Designing a minibinder for a DUF4926 domain-containing protein

The starting design is a helical minibinder of 93 residues that meets its target, a DUF4926 domain-containing protein, with helices 1 and 4.

Target sequence: MNLLQAYEVVDSIYLLILDSAGKKALVVDTTDNGSVALLFETYEEETKVLNIAYNDRWNAIEVTVGVE

Starting design: MSKLEKIPFKLLKVLVAINMKDKEAAKEAVEEWKKEVEGVDDENVDEIRDILDNFLYGDDDGDDSGDDPEAIEAVIDEIEDAYDKFVEKIKSQ

In silico complex, binder last:
Amino acid sequence: MNLLQAYEVVDSIYLLILDSAGKKALVVDTTDNGSVALLFETYEEETKVLNIAYNDRWNAIEVTVGVE
Amino acid sequence: MSKLEKIPFKLLKVLVAINMKDKEAAKEAVEEWKKEVEGVDDENVDEIRDILDNFLYGDDDGDDSGDDPEAIEAVIDEIEDAYDKFVEKIKSQ
């Protein structure tokens, strides 16, 4: 599964994009075109998705991304 | 006001950055959040401002204590608690 596919199937206002290779997180507001644009400026659409999980603390979907 | 039941985007950016131990990202997000709540006169919002100022800006060498998982969890819990009180106050009005 790649990042674009995950983005298209998740139904959440907020996404937390976690970089498994580093200690970085990108918070995405899916209702804001600028935030979504920044997401795909930061990560390629074909970026591999390692995991998708619900974060009930902040009511957001965590998408863990990485390079093989 | 009932639209504020979820954590605001800019406050969420602050909490995520603190949780990831990225103080530089947290400081940037805090300045954005402060602009968003500029002029808000509420004791719970004031508490959040004080917690953030003390945690991120309150000590020249506080960066080391800011990486302590227990301190990070406590700060996030305190901010979330204050925000919850703010929301409950708005809902009762």

On binder helix 1, Phe9, Leu12, Leu15 and Val16 cover a patch formed by target Tyr14, Val27 and Trp58. On helix 4, binder Asp77 and Glu80 form salt bridges with target Arg57. All structures here are predicted, and every binding outcome is computed from them rather than measured. Each step edits the incumbent, the best design so far, and is compared with it.

Step 1, V16L+E80W, is likely detrimental to binding. In the incumbent, binder Val16 rests against target Val27 and Trp58, while binder Glu80 pairs with target Arg57 and hydrogen-bonds to Trp58. Tryptophan cannot form that salt bridge, which may matter, but the variant has no reliable placement to inspect.

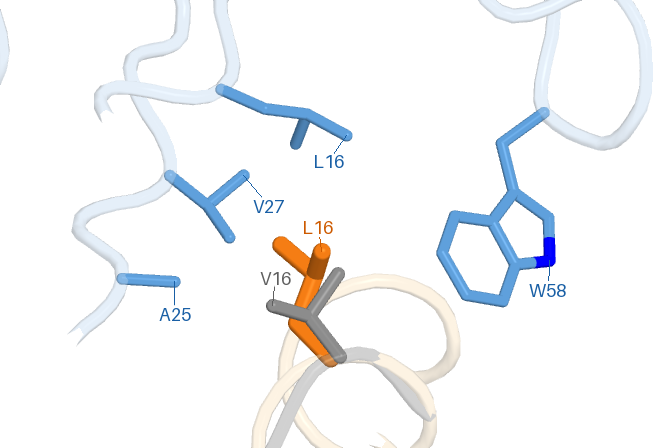
V16L near target Leu16, Ala25, Val27 and Trp58, overlaid on the incumbent's pose, with the old side chain gray, the new one orange and target residues blue. These views use one predicted model apiece and draw its polar contacts as dashes; some don't hold up in repeat predictions, and the text doesn't count them.

In step 2, F9Y+N19E+K91R is predicted to bind about as well as the incumbent. Binder Tyr9 adds hydrogen bonds to target Ser35 and the Val27 backbone. Binder Glu19 engages target Arg57 and Trp58, but binder Glu80 lets go of both, so gains and losses may cancel. Position 91 stays clear of the target. The incumbent stands.

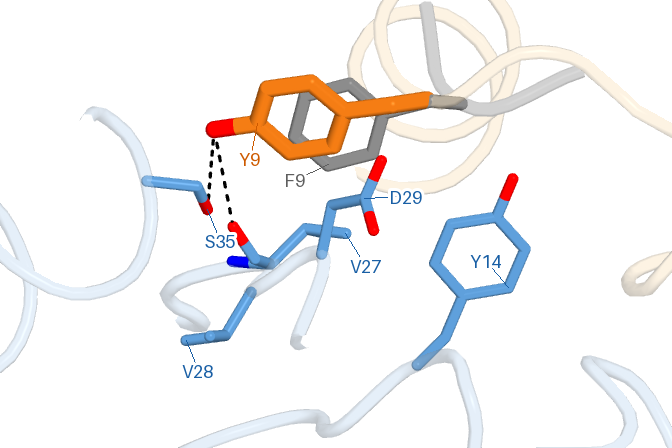
F9Y with target Tyr14, Val27, Val28, Asp29 and Ser35.

Bearing P8R+E88A in step 3, the binder is predicted to bind more strongly. Binder Pro8 only grazes target Tyr14, whereas Arg8 lies along target Trp58 and Asn59. The pose shifts: binder Glu5 gains a hydrogen bond to target Asn59, and binder Leu11 and Leu12 reach target Trp58 and Leu16 respectively, while binder Phe9 loses its backbone hydrogen bond to target Tyr14. Position 88 has no steady contact, so Arg8 is the likelier cause, though it is not tested alone. Both edits are carried forward.

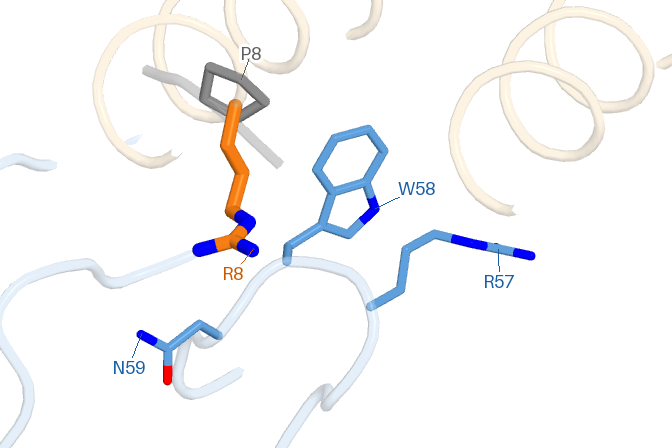
P8R with target Arg57, Trp58 and Asn59, the old binder overlaid on the new pose.

For step 4, L11R+D84T, the predicted effect is strongly unfavorable, and no dependable pose emerges. The edits put a charge where binder Leu11 touches target Trp58 and remove the acid that pairs binder Asp84 with target Arg57. Either could be costly.

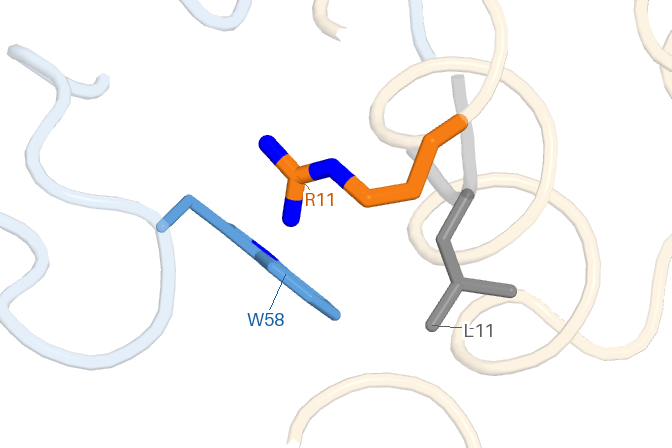
L11R with target Trp58.

Step 5, N19W+Y83D, sharply weakens predicted affinity and leaves the binder's placement uncertain. Binder Asn19 only skims target Lys23 and Lys24, but binder Tyr83 lies against target Arg57 and Trp58 and hydrogen-bonds to the Arg57 backbone. A small acid probably cannot replace that ring, though the bulk of binder Trp19 may also contribute.

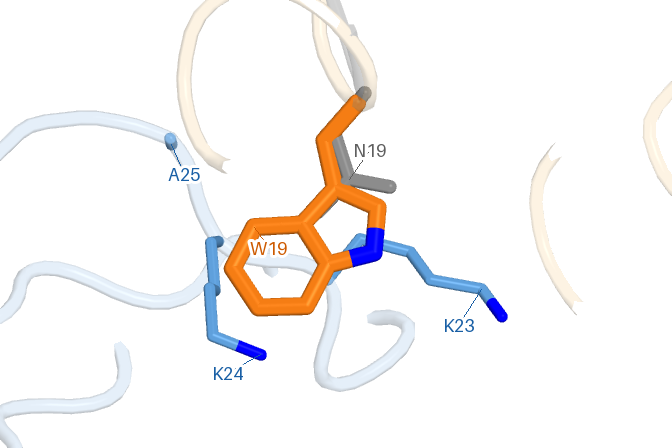
N19W near target Lys23, Lys24 and Ala25, overlaid on the incumbent's pose.

In step 6, predicted affinity for I76R+Y83I falls steeply, again without a trustworthy pose. Isoleucine keeps binder position 83 hydrophobic but lacks a flat ring to lay against target Trp58. Binder Ile76 brushes target Lys24, which might repel an arginine.

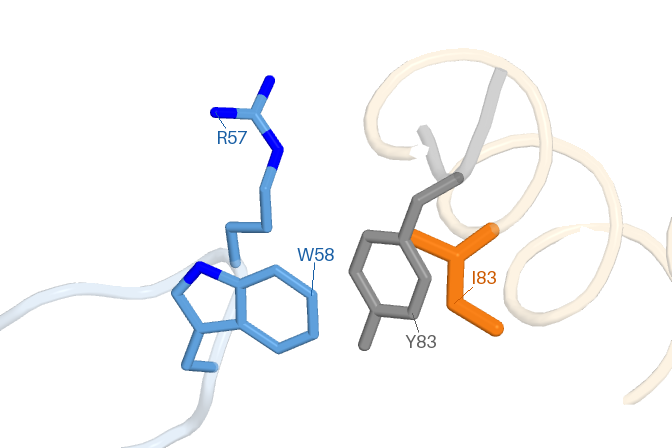
Y83I with target Arg57 and Trp58.

Step 7, E5Q+E73S+E80Y, is likely very detrimental to binding, and the complex is poorly defined. Binder Glu5 hydrogen-bonds to target Asn59, and binder Glu73 has marginal contact with target Lys23. Binder Glu80 now bridges target Lys24 and Arg57, so its charge is plausibly the most serious loss.

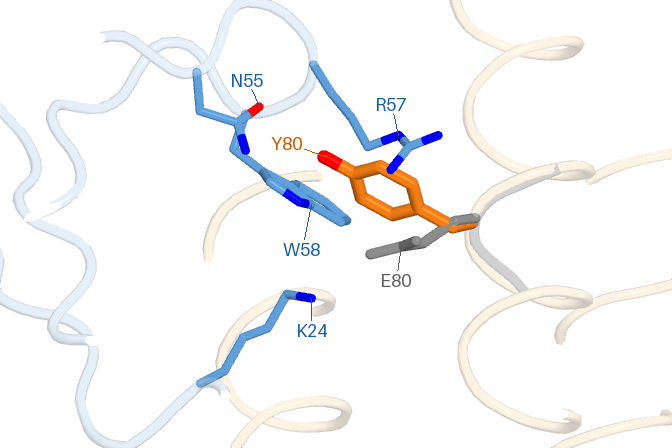
E80Y near target Lys24, Asn55, Arg57 and Trp58, overlaid on the incumbent's pose.

According to the prediction, the step 8 variant, F9M+L11F, binds worse than the incumbent. Binder Phe9 sits against target Tyr14, Val27 and Asp29, and binder Leu11 against target Trp58. Both replacements are hydrophobic, which suggests that shape matters too, but no reliable pose shows how.

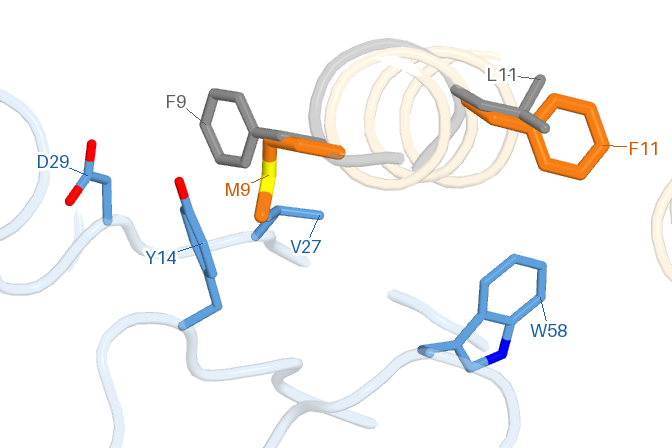
F9M and L11F with target Tyr14, Val27, Asp29 and Trp58.

With R8V+M20Y in step 9, the binder is expected to bind far less strongly and cannot be placed with confidence. Valine is probably too short to reproduce binder Arg8's reach across target Trp58 and Asn59. The tyrosine adds bulk where binder Met20 only grazes target Lys24 and Ala25.

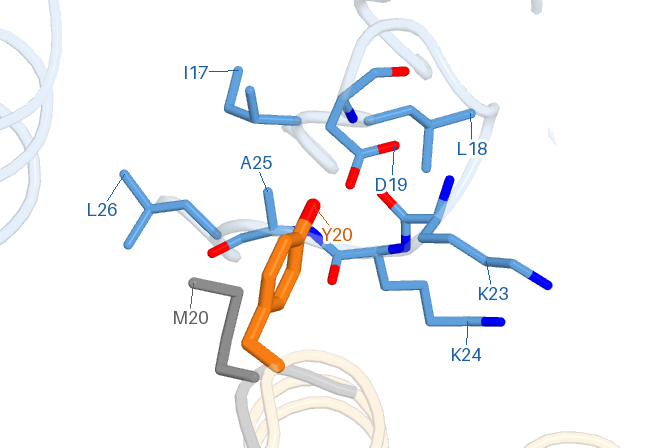
M20Y near target Lys23, Lys24, Ala25 and Leu26, overlaid on the incumbent's pose.

The computed effect of step 10, E5K+F9W+L11Y, is strongly unfavorable, with no settled pose. The edits reverse the charge that faces target Asn59 and enlarge the binder side chains beside target Tyr14 and Trp58. Crowding or a lost hydrogen bond could be responsible.

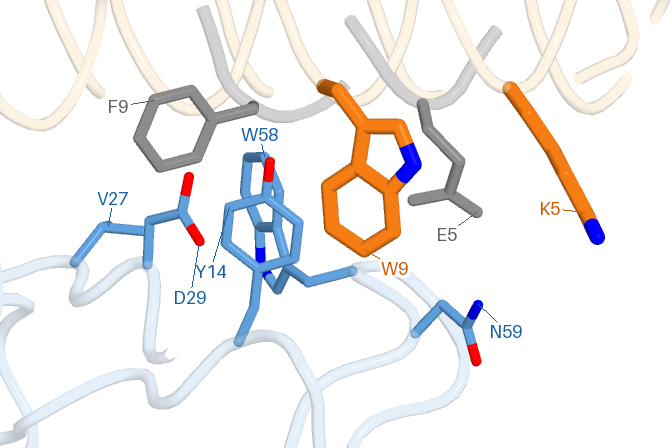
F9W and E5K with target Tyr14, Val27, Asp29, Trp58 and Asn59.

Step 11, R8L+L11M+V16I, weakens predicted affinity. Binder Met11 retains target Trp58, and binder Ile16 adds target Val27 to the valine's contacts with Lys24, Ala25 and Leu26. Binder Leu8, however, keeps only target Trp58, and the hydrogen bonds from binder Glu5 to target Asn59 and from binder Tyr83 to the target Arg57 backbone disappear. Extra hydrophobic contact apparently does not compensate.

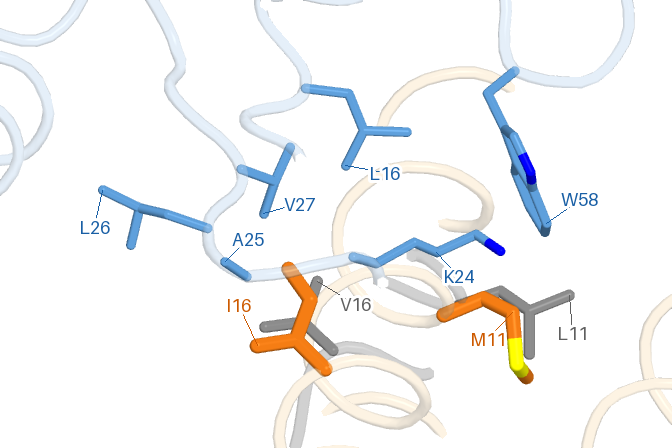
V16I and L11M with target Leu16, Lys24, Ala25, Leu26, Val27 and Trp58.

In step 12, predicted affinity for R8A+K13M goes down. Binder Ala8 touches target Trp58 but not Asn59, and binder Met13 mostly withdraws from target Val27, against which the lysine rests. The same hydrogen bonds vanish as in step 11, suggesting that Arg8 helps hold its surroundings in place.

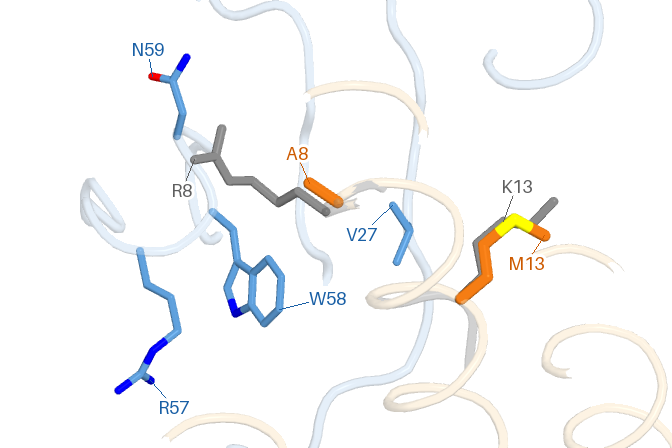
R8A and K13M with target Val27, Arg57, Trp58 and Asn59.

Step 13, E5D+Y83F, is likely beneficial for binding. Binder Asp5 keeps the hydrogen bond to target Asn59 with a shorter side chain. Binder Phe83 stays against target Trp58 but gives up the tyrosine's contacts with Arg57, so the ring appears to matter more than the hydroxyl. The contacts do not explain the gain itself. Both edits are carried forward.

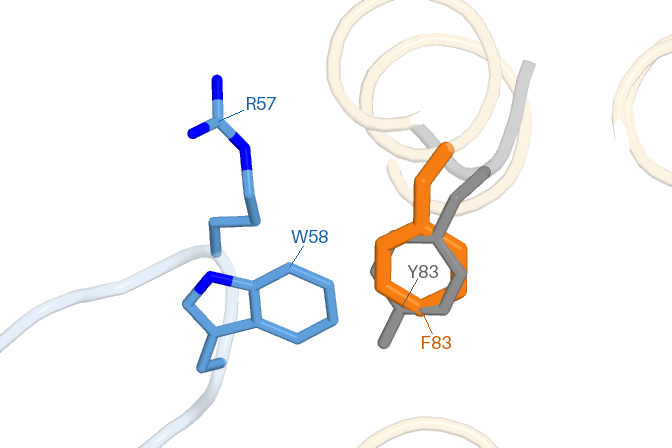
Y83F with target Arg57 and Trp58.

The step 14 variant, F9Y+N19E+M20Q, is predicted to bind better than the incumbent. Binder Tyr9 keeps the phenylalanine's partners. Binder Glu19 preserves the hydrogen bond that Asn19 now makes to the target Lys24 backbone and settles against target Lys23 and Lys24, whose charge should suit it. Binder Gln20 also bonds to that backbone, where methionine has no steady contact, and binder Val16 gains target Val27. F9Y and N19E also appear in the neutral step 2, but the pose differs there, so M20Q cannot take sole credit. This variant becomes the incumbent.

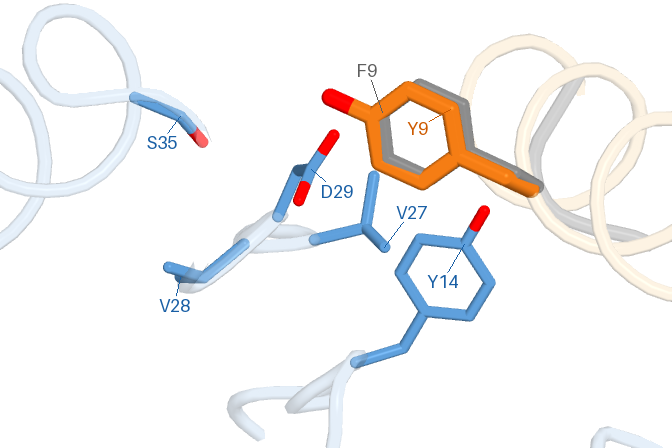
F9Y with target Tyr14, Val27, Val28, Asp29 and Ser35.

Bearing E19K+F83W in step 15, the binder is predicted to bind much less strongly. Binder Lys19 leaves target Lys23 and Lys24, plausibly through repulsion, and only brushes Gly22. Binder Trp83 adds contact with target Arg57, and binder Gln20 with target Ala25. However, binder Asp5, Arg8 and Leu12 lose their links to target Asn59, the Asp56 backbone and Leu16 respectively.

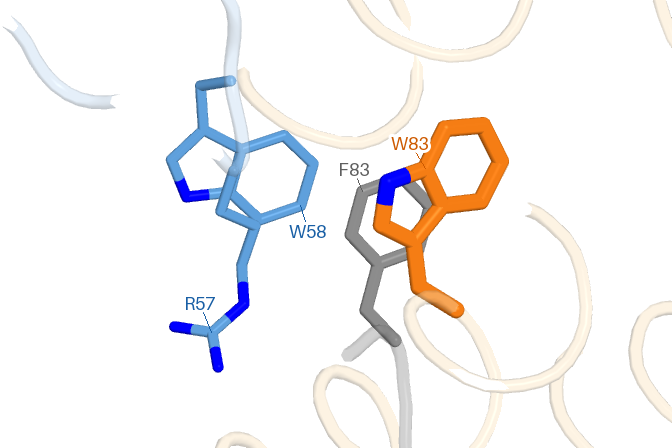
F83W with target Arg57 and Trp58.

For step 16, E19Y+Q20F, the modelled effect on binding is strongly unfavorable. Binder Tyr19 still touches target Lys23 and Lys24, and binder Phe20 meets target Ala25, but neither hydrogen-bonds to the Lys24 backbone. Binder Arg8 also loses its bond to the target Asp56 backbone. This target loop seems to favor polar partners over rings.

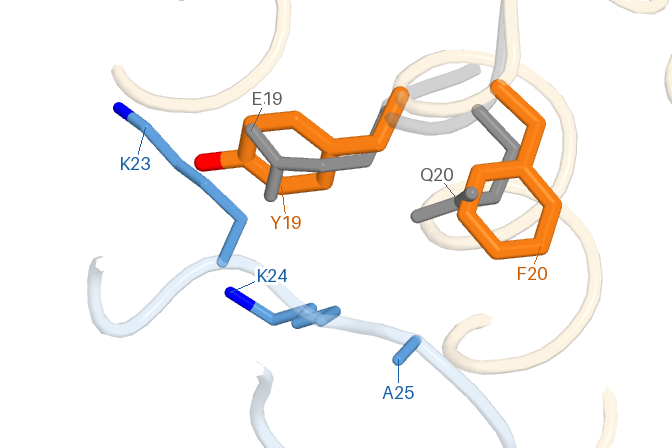
E19Y and Q20F with target Lys23, Lys24 and Ala25.

Step 17, D5V+Q20E, greatly weakens predicted affinity and yields no reliable pose. The valine side chain cannot hydrogen-bond to target Asn59 as binder Asp5 does. Glutamate matches binder Gln20 in size but lacks its amide donor, which may be what the target Lys24 backbone needs.

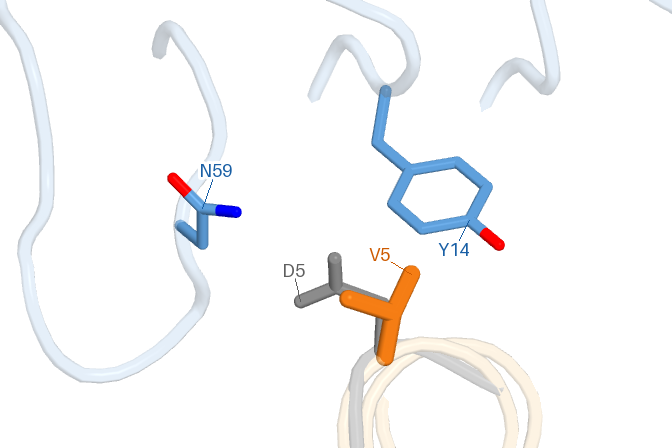
D5V near target Tyr14 and Asn59, overlaid on the incumbent's pose.

In step 18, predicted affinity for R8H+E19W+E80Y drops sharply, and the binder's position is uncertain. Rings replace binder Arg8, which bonds to the backbone of target Asp56 and Arg57, binder Glu19 beside the target lysines, and binder Glu80 with its salt bridges. Their shares of the loss cannot be separated.

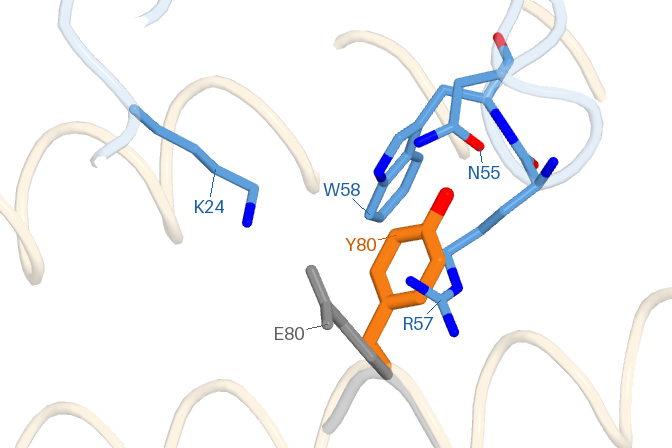
E80Y near target Lys24, Asn55, Arg57 and Trp58, overlaid on the incumbent's pose.

The best design is the step 14 variant, which carries E5D+P8R+F9Y+N19E+M20Q+Y83F+E88A. It is predicted to bind far better than the starting design, with a confidently modelled interface.

Final design: MSKLDKIRYKLLKVLVAIEQKDKEAAKEAVEEWKKEVEGVDDENVDEIRDILDNFLYGDDDGDDSGDDPEAIEAVIDEIEDAFDKFVAKIKSQ

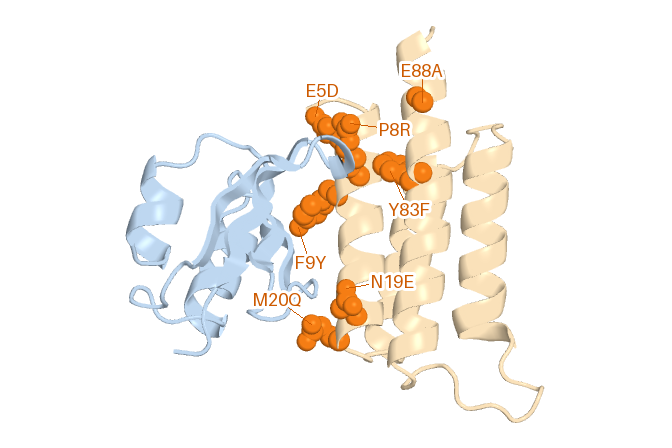
The whole final complex, with the target pale blue, the binder pale orange and side chains that differ from the start as orange spheres.

The predictions favor a closely fitted hydrophobic center. Binder Leu11, Leu12, Leu15 and Phe83 surround target Trp58, binder Val16 lies along target Lys24 to Val27, and tyrosine or phenylalanine at binder position 9 covers target Tyr14 and Val27.

Around that center, they favor matched polar groups: an acid at binder position 5 for target Asn59, arginine at 8 for target Asp56 to Asn59, and glutamate at 19 with glutamine at 20 for the target Lys24 loop. Binder Glu80 pairs with target Lys24 and Arg57, binder Asp84 with target Arg57, and binder Lys91 with target Asp56.

The predictions disfavor replacing binder Arg8, removing the acids at 5, 80 or 84, placing large rings at 11, 19 or 20, setting positive charge beside the target lysines, and giving up the six-membered ring of phenylalanine or tyrosine at 83. Every step combines edits, so these preferences are inferred from patterns across variants.